The target is the small ribosomal subunit protein bS6, from Clostridia.

Target sequence: MEKVINSYETLFIADVTGGEEATKATVAKFTDIIAKNAEIVEIADWGKRRLAYPINDMPEGYYTVVTFKSEPAFPAELERLYNIDESVMRSMVIKLEYEAVAKAEAAPAEEAPVEETAAEAAPAAEETVEAPATEATAE

Starting binder sequence: SKRRRRLQRKIRIFLQYVQMLIVMILQHKGGGGYEKRKKIRKKFMRKYLKEVGVDDEKLFDKLFNMAVDFVDKYGTDSDEMKKLFKKMKKLLQ

Predicted complex (target, then binder):
């Protein structure tokens, strides 16, 4: 009867040394895990970025940020799954003290990569950004 | 010494998390609720500093303010972030 739903934000860095296909598989693995156990509010795909402080001597990693709502038990399980997967270089899960809501302006405002150096790697695979918003039918 | 090597490893791990937090701070810079989101990230950064074994609240506040000031000035610039981390490392030693 008492179903507690909290809001969370997770950032994980996927290993890129196995190539683009392997990296995408790692990202998809964890976004699928989250989708099965939580309500995904937003996915922000930062893509491959240089690490200012290398992890496991790797100078790059693939950053994905997911905002989600779930029961309180799921974040601990997510952390456990991150820790046993060698393809995840680092991860964090943060509990939000407010209800997560999708940012209606996030996609167009941050997606204005004006082809120069504004957002070095245009992280917007726009099809992917649209997929998580399952119900934007507010008239 | 073995103790010093363990401290250096813990500092390295902490800084690896700080670079992730800098990305998350920038992601929401200027938006509504930015100060609320910074507060949550400060609380999270404190967690990792305690795992390094540093319980100094003034040092923590200084390190966090350095990270916020960095984002305001440089965004997530990797070369400037290396300079930031060199300074933080000195403060943690």
């Amino acid at each position: 009867m008492e179903k507690v739903i909290n809001s969370y934000e997770t950032l994980f860095i996927a290993d890129v040394t196995g190539g683009e296909e392997a990296t995408k598989a790692t990202v998809a693995k964890f976004t699928d895990i989250i989708a099965k156990n939580a309500e995904i509010v937003e996915i922000a795909d930062w893509g491959k970025r240089r690490l200012a402080y290398p992890i496991n001597d790797m100078p790059e990693g693939y950053y994905t940020v997911v905002t989600f709502k779930s029961e309180p038990a799921f974040p601990a399980e997510l952390e456990r799954l991150y820790n046993i997967d060698e393809s995840v270089m680092r991860s964090m899960v943060i509990k939000l003290e407010y209800e997560a809501v999708a940012k209606a302006e996030a996609a167009p405002a941050e997606e204005a990569p004006v082809e120069e150096t504004a957002a070095e790697a245009a992280p917007a695979a726009e099809e992917t950004v649209e997929a998580p918003a399952t119900e934007a039918t507010a008239e | 010494s073995k103790r010093r090597r363990r401290l250096q490893r813990k500092i390295r791990i902490f800084l690896q998390y700080v670079q992730m937090l800098i990305v998350m701070i920038l992601q929401h810079k200027g938006g509504g609720g930015y100060e609320k989101r910074k507060k949550i990230r400060k609380k999270f950064m404190r967690k990792y500093l305690k795992e390094v074994g540093v319980d100094d609240e003034k040092l923590f506040d200084k390190l966090f303010n350095m990270a916020v000031d960095f984002v305001d000035k440089y965004g997530t610039d990797s070369d400037e972030m290396k300079k930031l981390f060199k300074k933080m490392k000195k403060l943690l030693q």

Every structure and outcome here is a computer prediction, untested by experiment.

Our first trial is Gln19Val, in the binder's first helix. The glutamine lies against target Leu51 and Tyr53 and hydrogen bonds to that loop's backbone at Ala52 and Tyr53. Predicted binding is about the same, so the starting sequence remains our working design, the one each trial builds on. The binder shifts, valine touches target Ala52 and Tyr63, and binder Gln16 moves its hydrogen bonds to those same residues, which may make up for the loss.

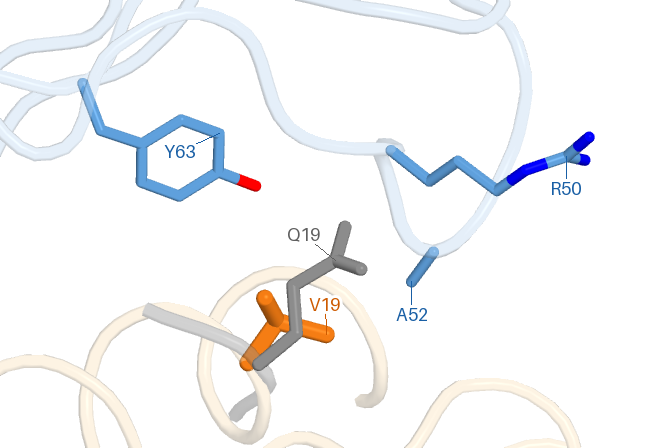
Gln19Val beside target Arg50, Ala52 and Tyr63, with the old binder laid onto the new pose, the old side chain gray, the new one orange and target residues blue. Only one of the repeated predictions is pictured each time, with dashes for its possible hydrogen bonds; some don't hold up in repeat predictions, and the text doesn't count them.

Next door is Met20Gln. This methionine sits among target Leu11, Ile13, Arg90, Ser91 and Met92, all on strands. The substitution is predicted to impair binding. In a shifted pose, glutamine keeps only Leu11, Ile13 and Met92, and binder Tyr17 loses target Arg90. A polar amide is probably a poor match for this largely hydrophobic patch.

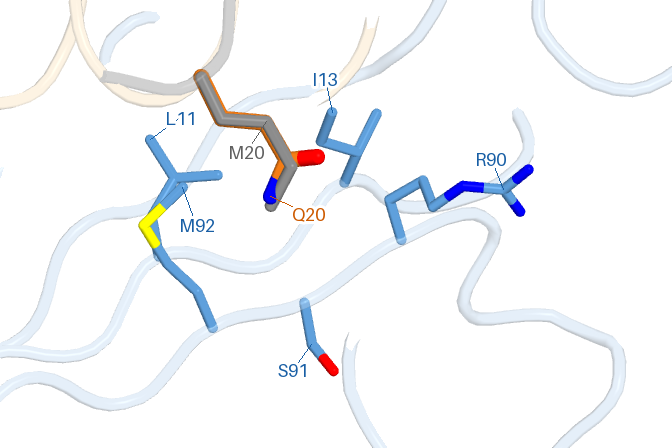
Met20Gln among target Leu11, Ile13, Arg90, Ser91 and Met92, with the old binder overlaid on the new pose.

Now consider Gln16Ile. Binder Gln16 rests against target Tyr53 and Ile55, and hydrogen bonds to Arg90 and the backbone of Pro54. With isoleucine, predicted binding is weaker. The binder cannot be placed reliably, so we have no new contacts to inspect. A plausible explanation is that isoleucine's side chain cannot supply the hydrogen bonds.

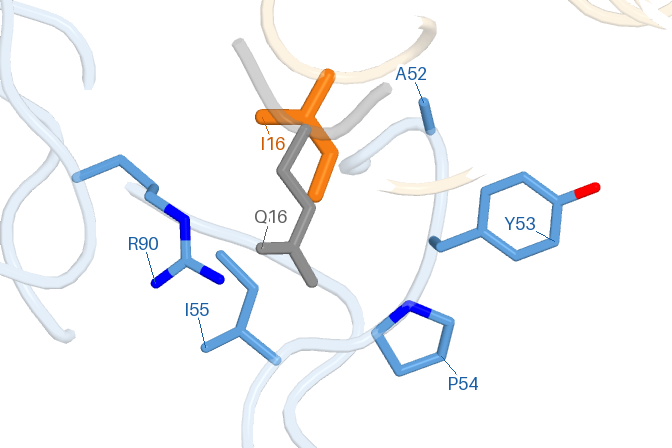
Gln16Ile with target Ala52, Tyr53, Pro54, Ile55 and Arg90.

Phe44Gln+Thr76Val changes two separate sites. Phe44, in the binder's second helix, touches target Met92 and Ile94, while Thr76, in a binder loop, hydrogen bonds to target Arg49. The pair leaves predicted binding essentially unchanged, and we do not keep it. Gln44 still reaches target Ile94, Val76 meets target Trp46, and as the pose shifts, binder Gln16 trades its hydrogen bonds for one to the target's Ala52 backbone. Gains and losses may simply balance.

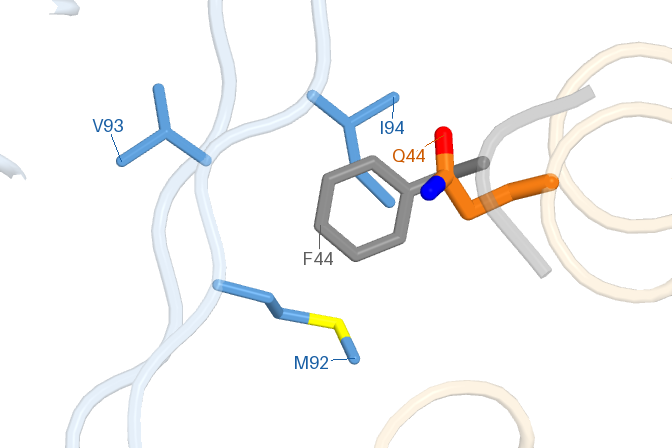
Phe44Gln near target Met92, Val93 and Ile94.

Back in the first helix, Met24Asn replaces a side chain that contacts target Glu9, Leu11, Met92 and Ile94. Predicted binding weakens. Asparagine only grazes target Glu9, Leu11, Trp46 and Val65, so it is probably too polar and too small to cover this part of the sheet.

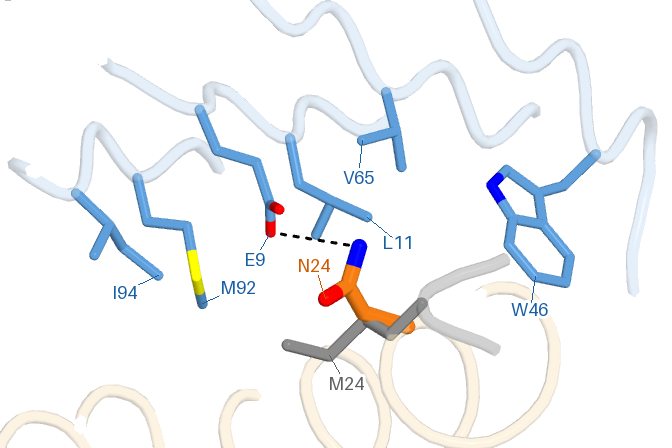
Met24Asn with target Glu9, Leu11, Trp46, Val65, Met92 and Ile94.

What about Leu15Phe, where the leucine leans on target Tyr53? It makes no appreciable difference to predicted binding, and leucine stays. Although the pose moves, phenylalanine meets the same tyrosine, suggesting that the larger ring finds little extra to hold.

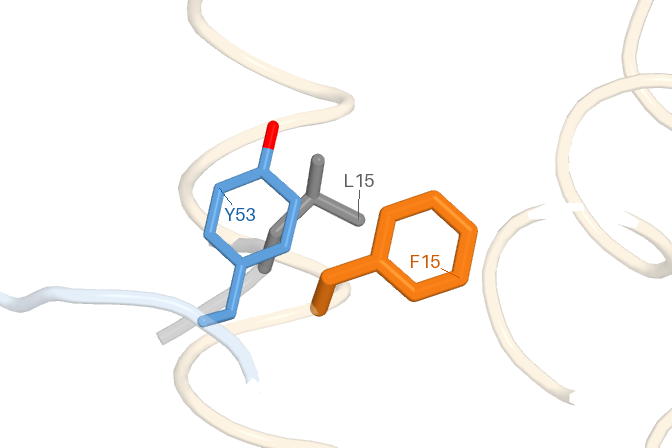
Leu15Phe next to target Tyr53.

The next trial is Tyr17Ile+Val23Phe. Binder Tyr17 lies against target Arg90 and Met92, and binder Val23 against target Trp46 and Tyr63. Together these substitutions are predicted to impair binding. Ile17 keeps only Met92, while Phe23 adds target Arg49. The pose shifts, binder Gln19 rearranges its contacts, and binder Gln16 loses its hydrogen bond to target Pro54. Either the lost tyrosine or the added bulk could be responsible.

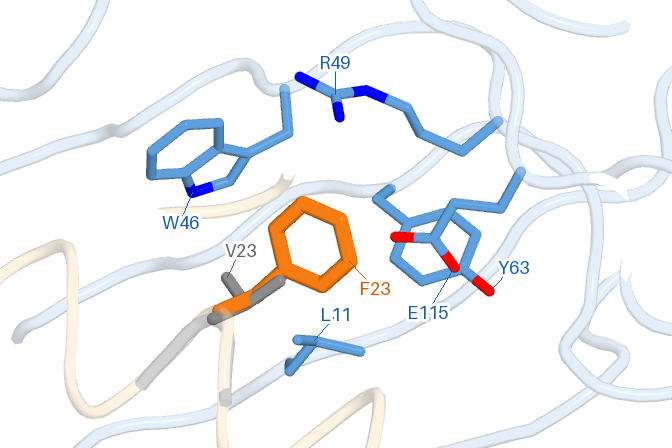
Val23Phe near target Leu11, Trp46, Arg49 and Tyr63, with the old binder overlaid on the new pose.

With Gln19Leu we return to the glutamine that hydrogen bonds to the target backbone at Ala52 and Tyr53. This time predicted binding is weaker. Leucine touches target Leu51 and Tyr63, but binder Gln16 lets go of target Pro54 and Ile55, and binder Tyr17 of target Arg90. Valine was tolerated without glutamine's hydrogen bonds, so their loss cannot be the whole story. Perhaps the larger leucine prevents the compensating adjustment that valine allows.

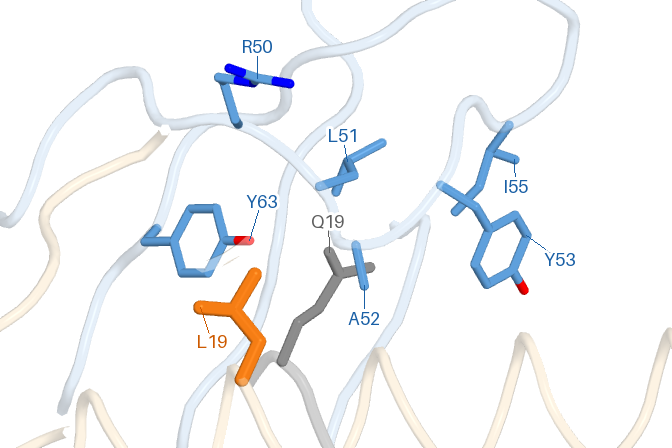
Gln19Leu with target Arg50, Leu51, Ala52, Tyr53, Ile55 and Tyr63.

Val23Ile+Phe44Gln alters the valine beside target Trp46 and Tyr63, and the phenylalanine over target Met92 and Ile94. Predicted binding holds about level, and the working design stays as it is. Ile23 adds target Leu11, Gln44 makes no lasting contact, and binder Gln16 again switches to the target's Ala52 backbone. Phe44 now looks dispensable, though in both trials that remove it the accompanying substitution could hide a cost.

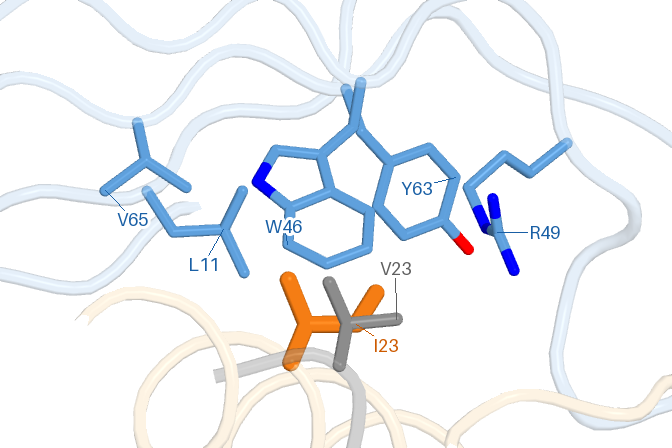
Val23Ile among target Leu11, Trp46, Arg49, Tyr63 and Val65.

Gln19Phe puts an aromatic ring where glutamine meets the target loop from Leu51 to Tyr53. The result is weaker predicted binding. No trustworthy pose emerges, so contacts cannot explain it. Still, valine, leucine and phenylalanine together suggest that this site accepts a small nonpolar side chain more readily than a large one.

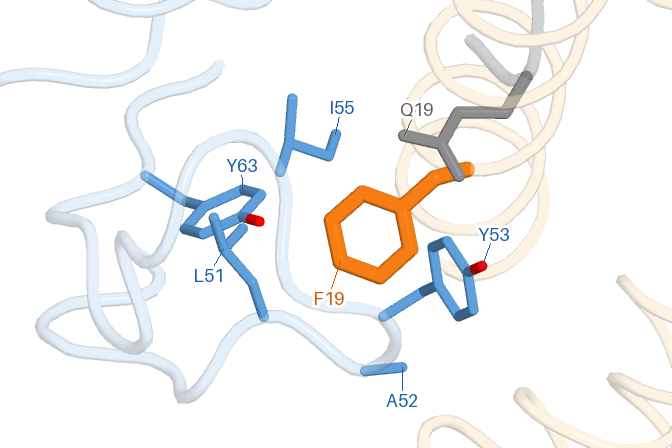
Gln19Phe with target Leu51, Ala52, Tyr53, Ile55 and Tyr63.

We move to the binder's fourth helix for Lys82Phe, where the lysine touches target Ala52. This substitution is predicted to impair binding. The ring spreads across target Arg50, Leu51 and Ala52, but the binder shifts, and its Gln16 exchanges hydrogen bonds to target Pro54 and Arg90 for one to Ala52. That exchange was harmless in other trials, so the contacts leave the cause unclear. Touching more of the target is evidently no guarantee.

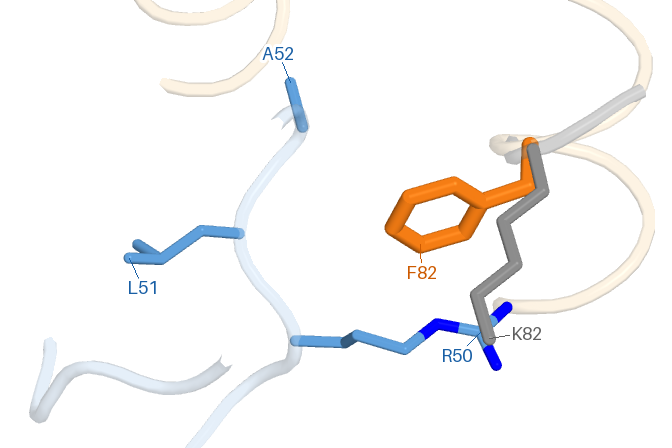
Lys82Phe beside target Arg50, Leu51 and Ala52, with the old binder overlaid on the new pose.

Leu21Phe enlarges a first-helix residue that rests on target Met92. Predicted binding scarcely changes, so we keep leucine. Phenylalanine contacts the same methionine and gains no partner, which probably explains why its size adds nothing.

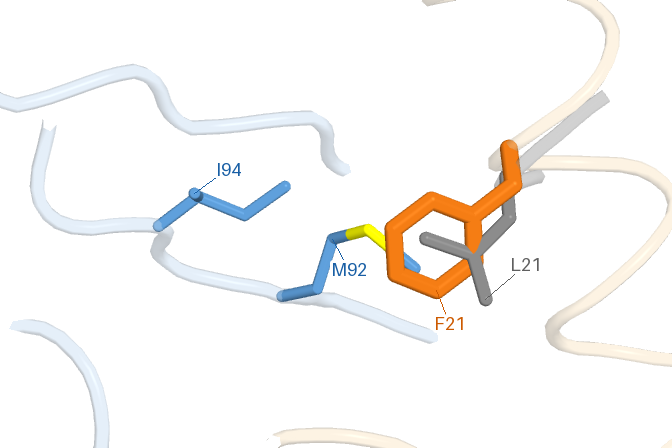
Leu21Phe near target Met92 and Ile94.

Now take Ser78Phe, in the fourth helix, where serine only brushes target Arg50, Leu51 and Ala52. Predicted binding is stronger, and this becomes the working design. The ring settles against all three residues. Binder Gln16 keeps its hydrogen bonds and adds one to the target's Tyr53 backbone, while binder Gln19 moves a bond from Tyr53 to Arg50. Binder Arg37 also gains a hydrogen bond to target Tyr98, though binder Met81 leaves Ala52. The ring likely fills space that serine left empty, without unseating the first helix.

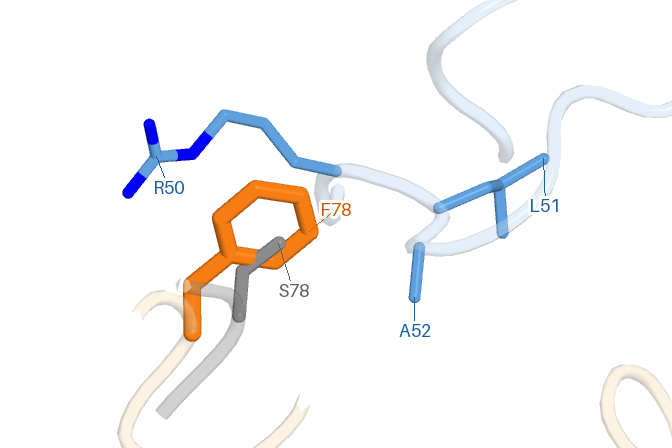
Ser78Phe beside target Arg50, Leu51 and Ala52.

On that background comes Gln16Phe+Met20Phe. The glutamine now hydrogen bonds to target Tyr53, Pro54 and Arg90, and the methionine occupies the patch around target Leu11, Ile13 and Met92. Predicted binding is far weaker, and the binder has no dependable placement. Lost hydrogen bonds and crowding by two rigid rings are both plausible causes, but we cannot apportion the damage.

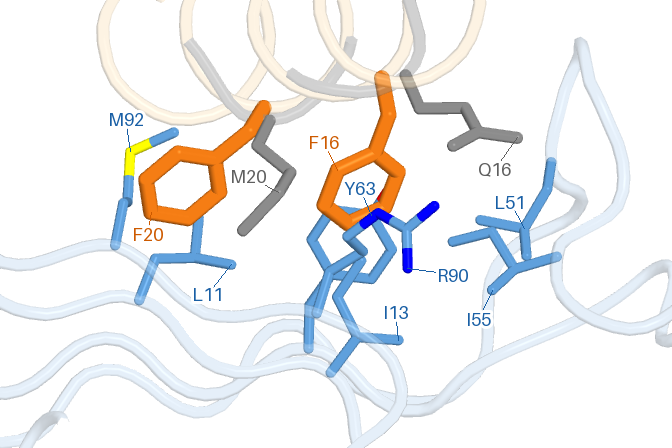
Gln16Phe+Met20Phe laid onto the earlier design's pose, with target Leu11, Ile13, Leu51, Ile55, Tyr63, Arg90 and Met92.

Phe78Ile exchanges the ring lying along target Arg50, Leu51 and Ala52 for a branched side chain. It is predicted to impair binding, so Phe78 stays. Isoleucine reaches Arg50 and Ala52 but misses Leu51, and the backbone hydrogen bonds made by binder Gln16 and Gln19 revert to their earlier pattern. Hydrophobicity alone seems insufficient here, and the ring's reach and flat face probably matter.

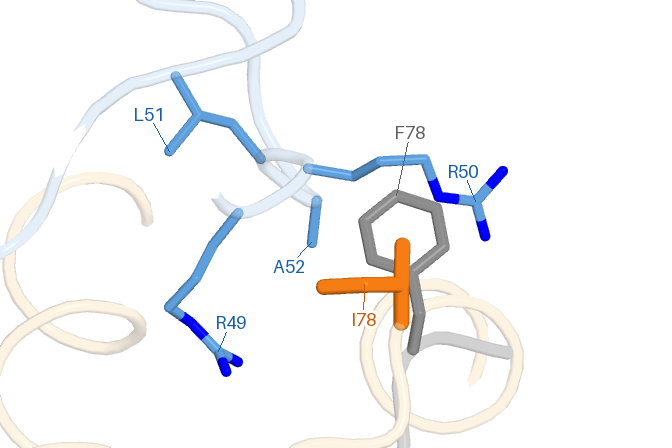
Phe78Ile with target Arg49, Arg50, Leu51 and Ala52.

Next is Gln16Arg+Arg37Gln. Binder Gln16 links the target's Tyr53 loop to Arg90, while Arg37, in the binder's second helix, touches and hydrogen bonds to target Tyr98. Here predicted binding becomes much weaker. In a shifted pose, Arg16 still contacts the loop but brings its positive charge close to target Arg90, and Gln37 has no stable target partner. Charge repulsion is a likely contributor, although this trial cannot separate it from the loss of Arg37.

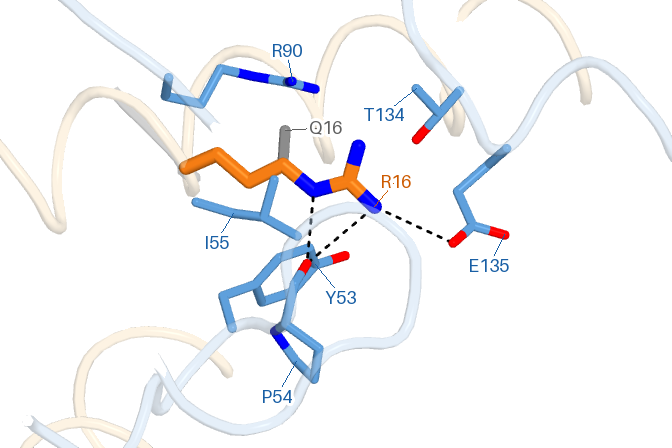
Gln16Arg near target Tyr53, Pro54, Ile55 and Arg90, with the old binder overlaid on the new pose.

Met24Leu+Leu26Gln changes the methionine that contacts target Glu9, Leu11, Met92 and Ile94, and a leucine beside target Trp46. The pair is predicted to improve binding, and both substitutions enter the working design. Leu24 keeps Glu9 and Leu11 and trades the other two for target Val65. Gln26 stays against Trp46, which binder Thr76 now touches too. Leucine may suit this hydrophobic surface where the similarly sized but polar asparagine did not, but neither substitution is tested alone, so the credit belongs to the pair.

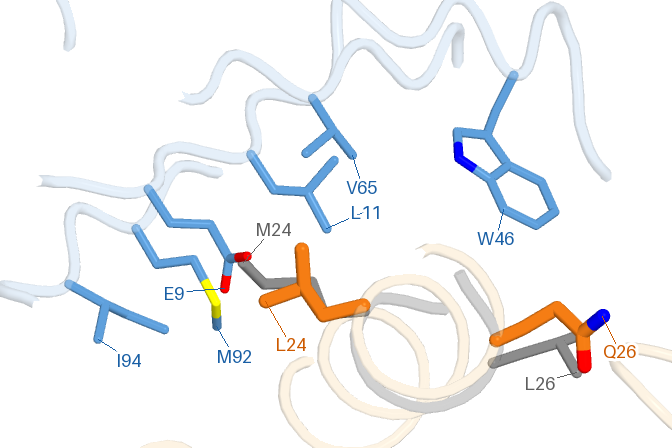
Met24Leu+Leu26Gln with target Glu9, Leu11, Trp46, Val65, Met92 and Ile94.

In the second helix, Arg41Tyr replaces an arginine that forms a salt bridge with target Glu9. Tyrosine gives stronger predicted binding and joins the working design. It hydrogen bonds to Glu9 and also lies against target Ile94. Binder His28 regains a hydrogen bond to Glu9 and binder Arg37 reaches target Leu96, while binder Leu24 and Ile40 lose touch with target Glu9 and Glu97, respectively. The likely advantage is that tyrosine serves a polar partner with its hydroxyl and a hydrophobic one with its ring.

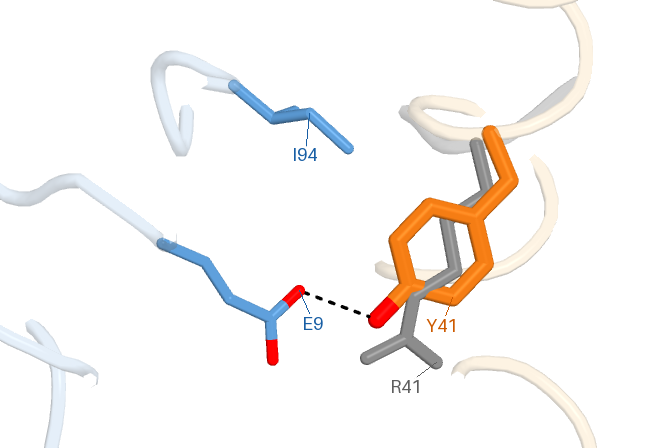
Arg41Tyr beside target Glu9 and Ile94.

The best design overall therefore carries Met24Leu+Leu26Gln+Arg41Tyr+Ser78Phe. Its predicted binding is far stronger than that of the starting design, and its interface is modelled with confidence.

Final binder sequence: SKRRRRLQRKIRIFLQYVQMLIVLIQQHKGGGGYEKRKKIYKKFMRKYLKEVGVDDEKLFDKLFNMAVDFVDKYGTDFDEMKKLFKKMKKLLQ

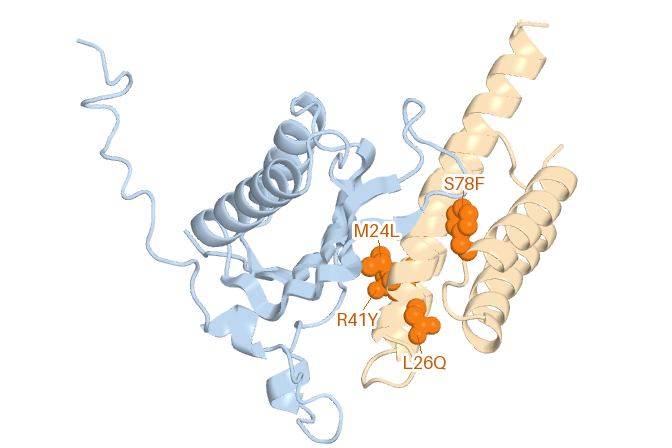
The whole final complex, with the target pale blue, the binder pale orange and the side chains that differ from the start as orange spheres.

So what does this target want from a binder? The predictions favor a first helix that offers polar side chains to the target's loop and hydrophobic ones to its sheet. On the loop side, that means glutamines at binder positions 16 and 19, bonding to the target backbone between Arg50 and Pro54, with Gln16 also reaching target Arg90. On the sheet side, it means binder Met20 over target Leu11, Ile13 and Met92, and binder Leu24, introduced together with Gln26, against target Leu11 and Val65.

Around that core, the predictions favor two aromatic residues on the binder: Phe78 along target Arg50 to Ala52, and Tyr41 spanning target Glu9 and Ile94. Placement matters, because phenylalanine brings no predicted benefit at binder positions 15 and 21, and a penalty at 82.

They argue against polar amides at binder positions 20 and 24, large hydrophobic residues at 19, isoleucine in place of the ring at 78, and the Tyr17Ile+Val23Phe combination. They also favor leaving binder Gln16 alone and keeping positive charge away from target Arg90, since every variant that replaces this glutamine, singly or in a pair, is predicted to bind more weakly.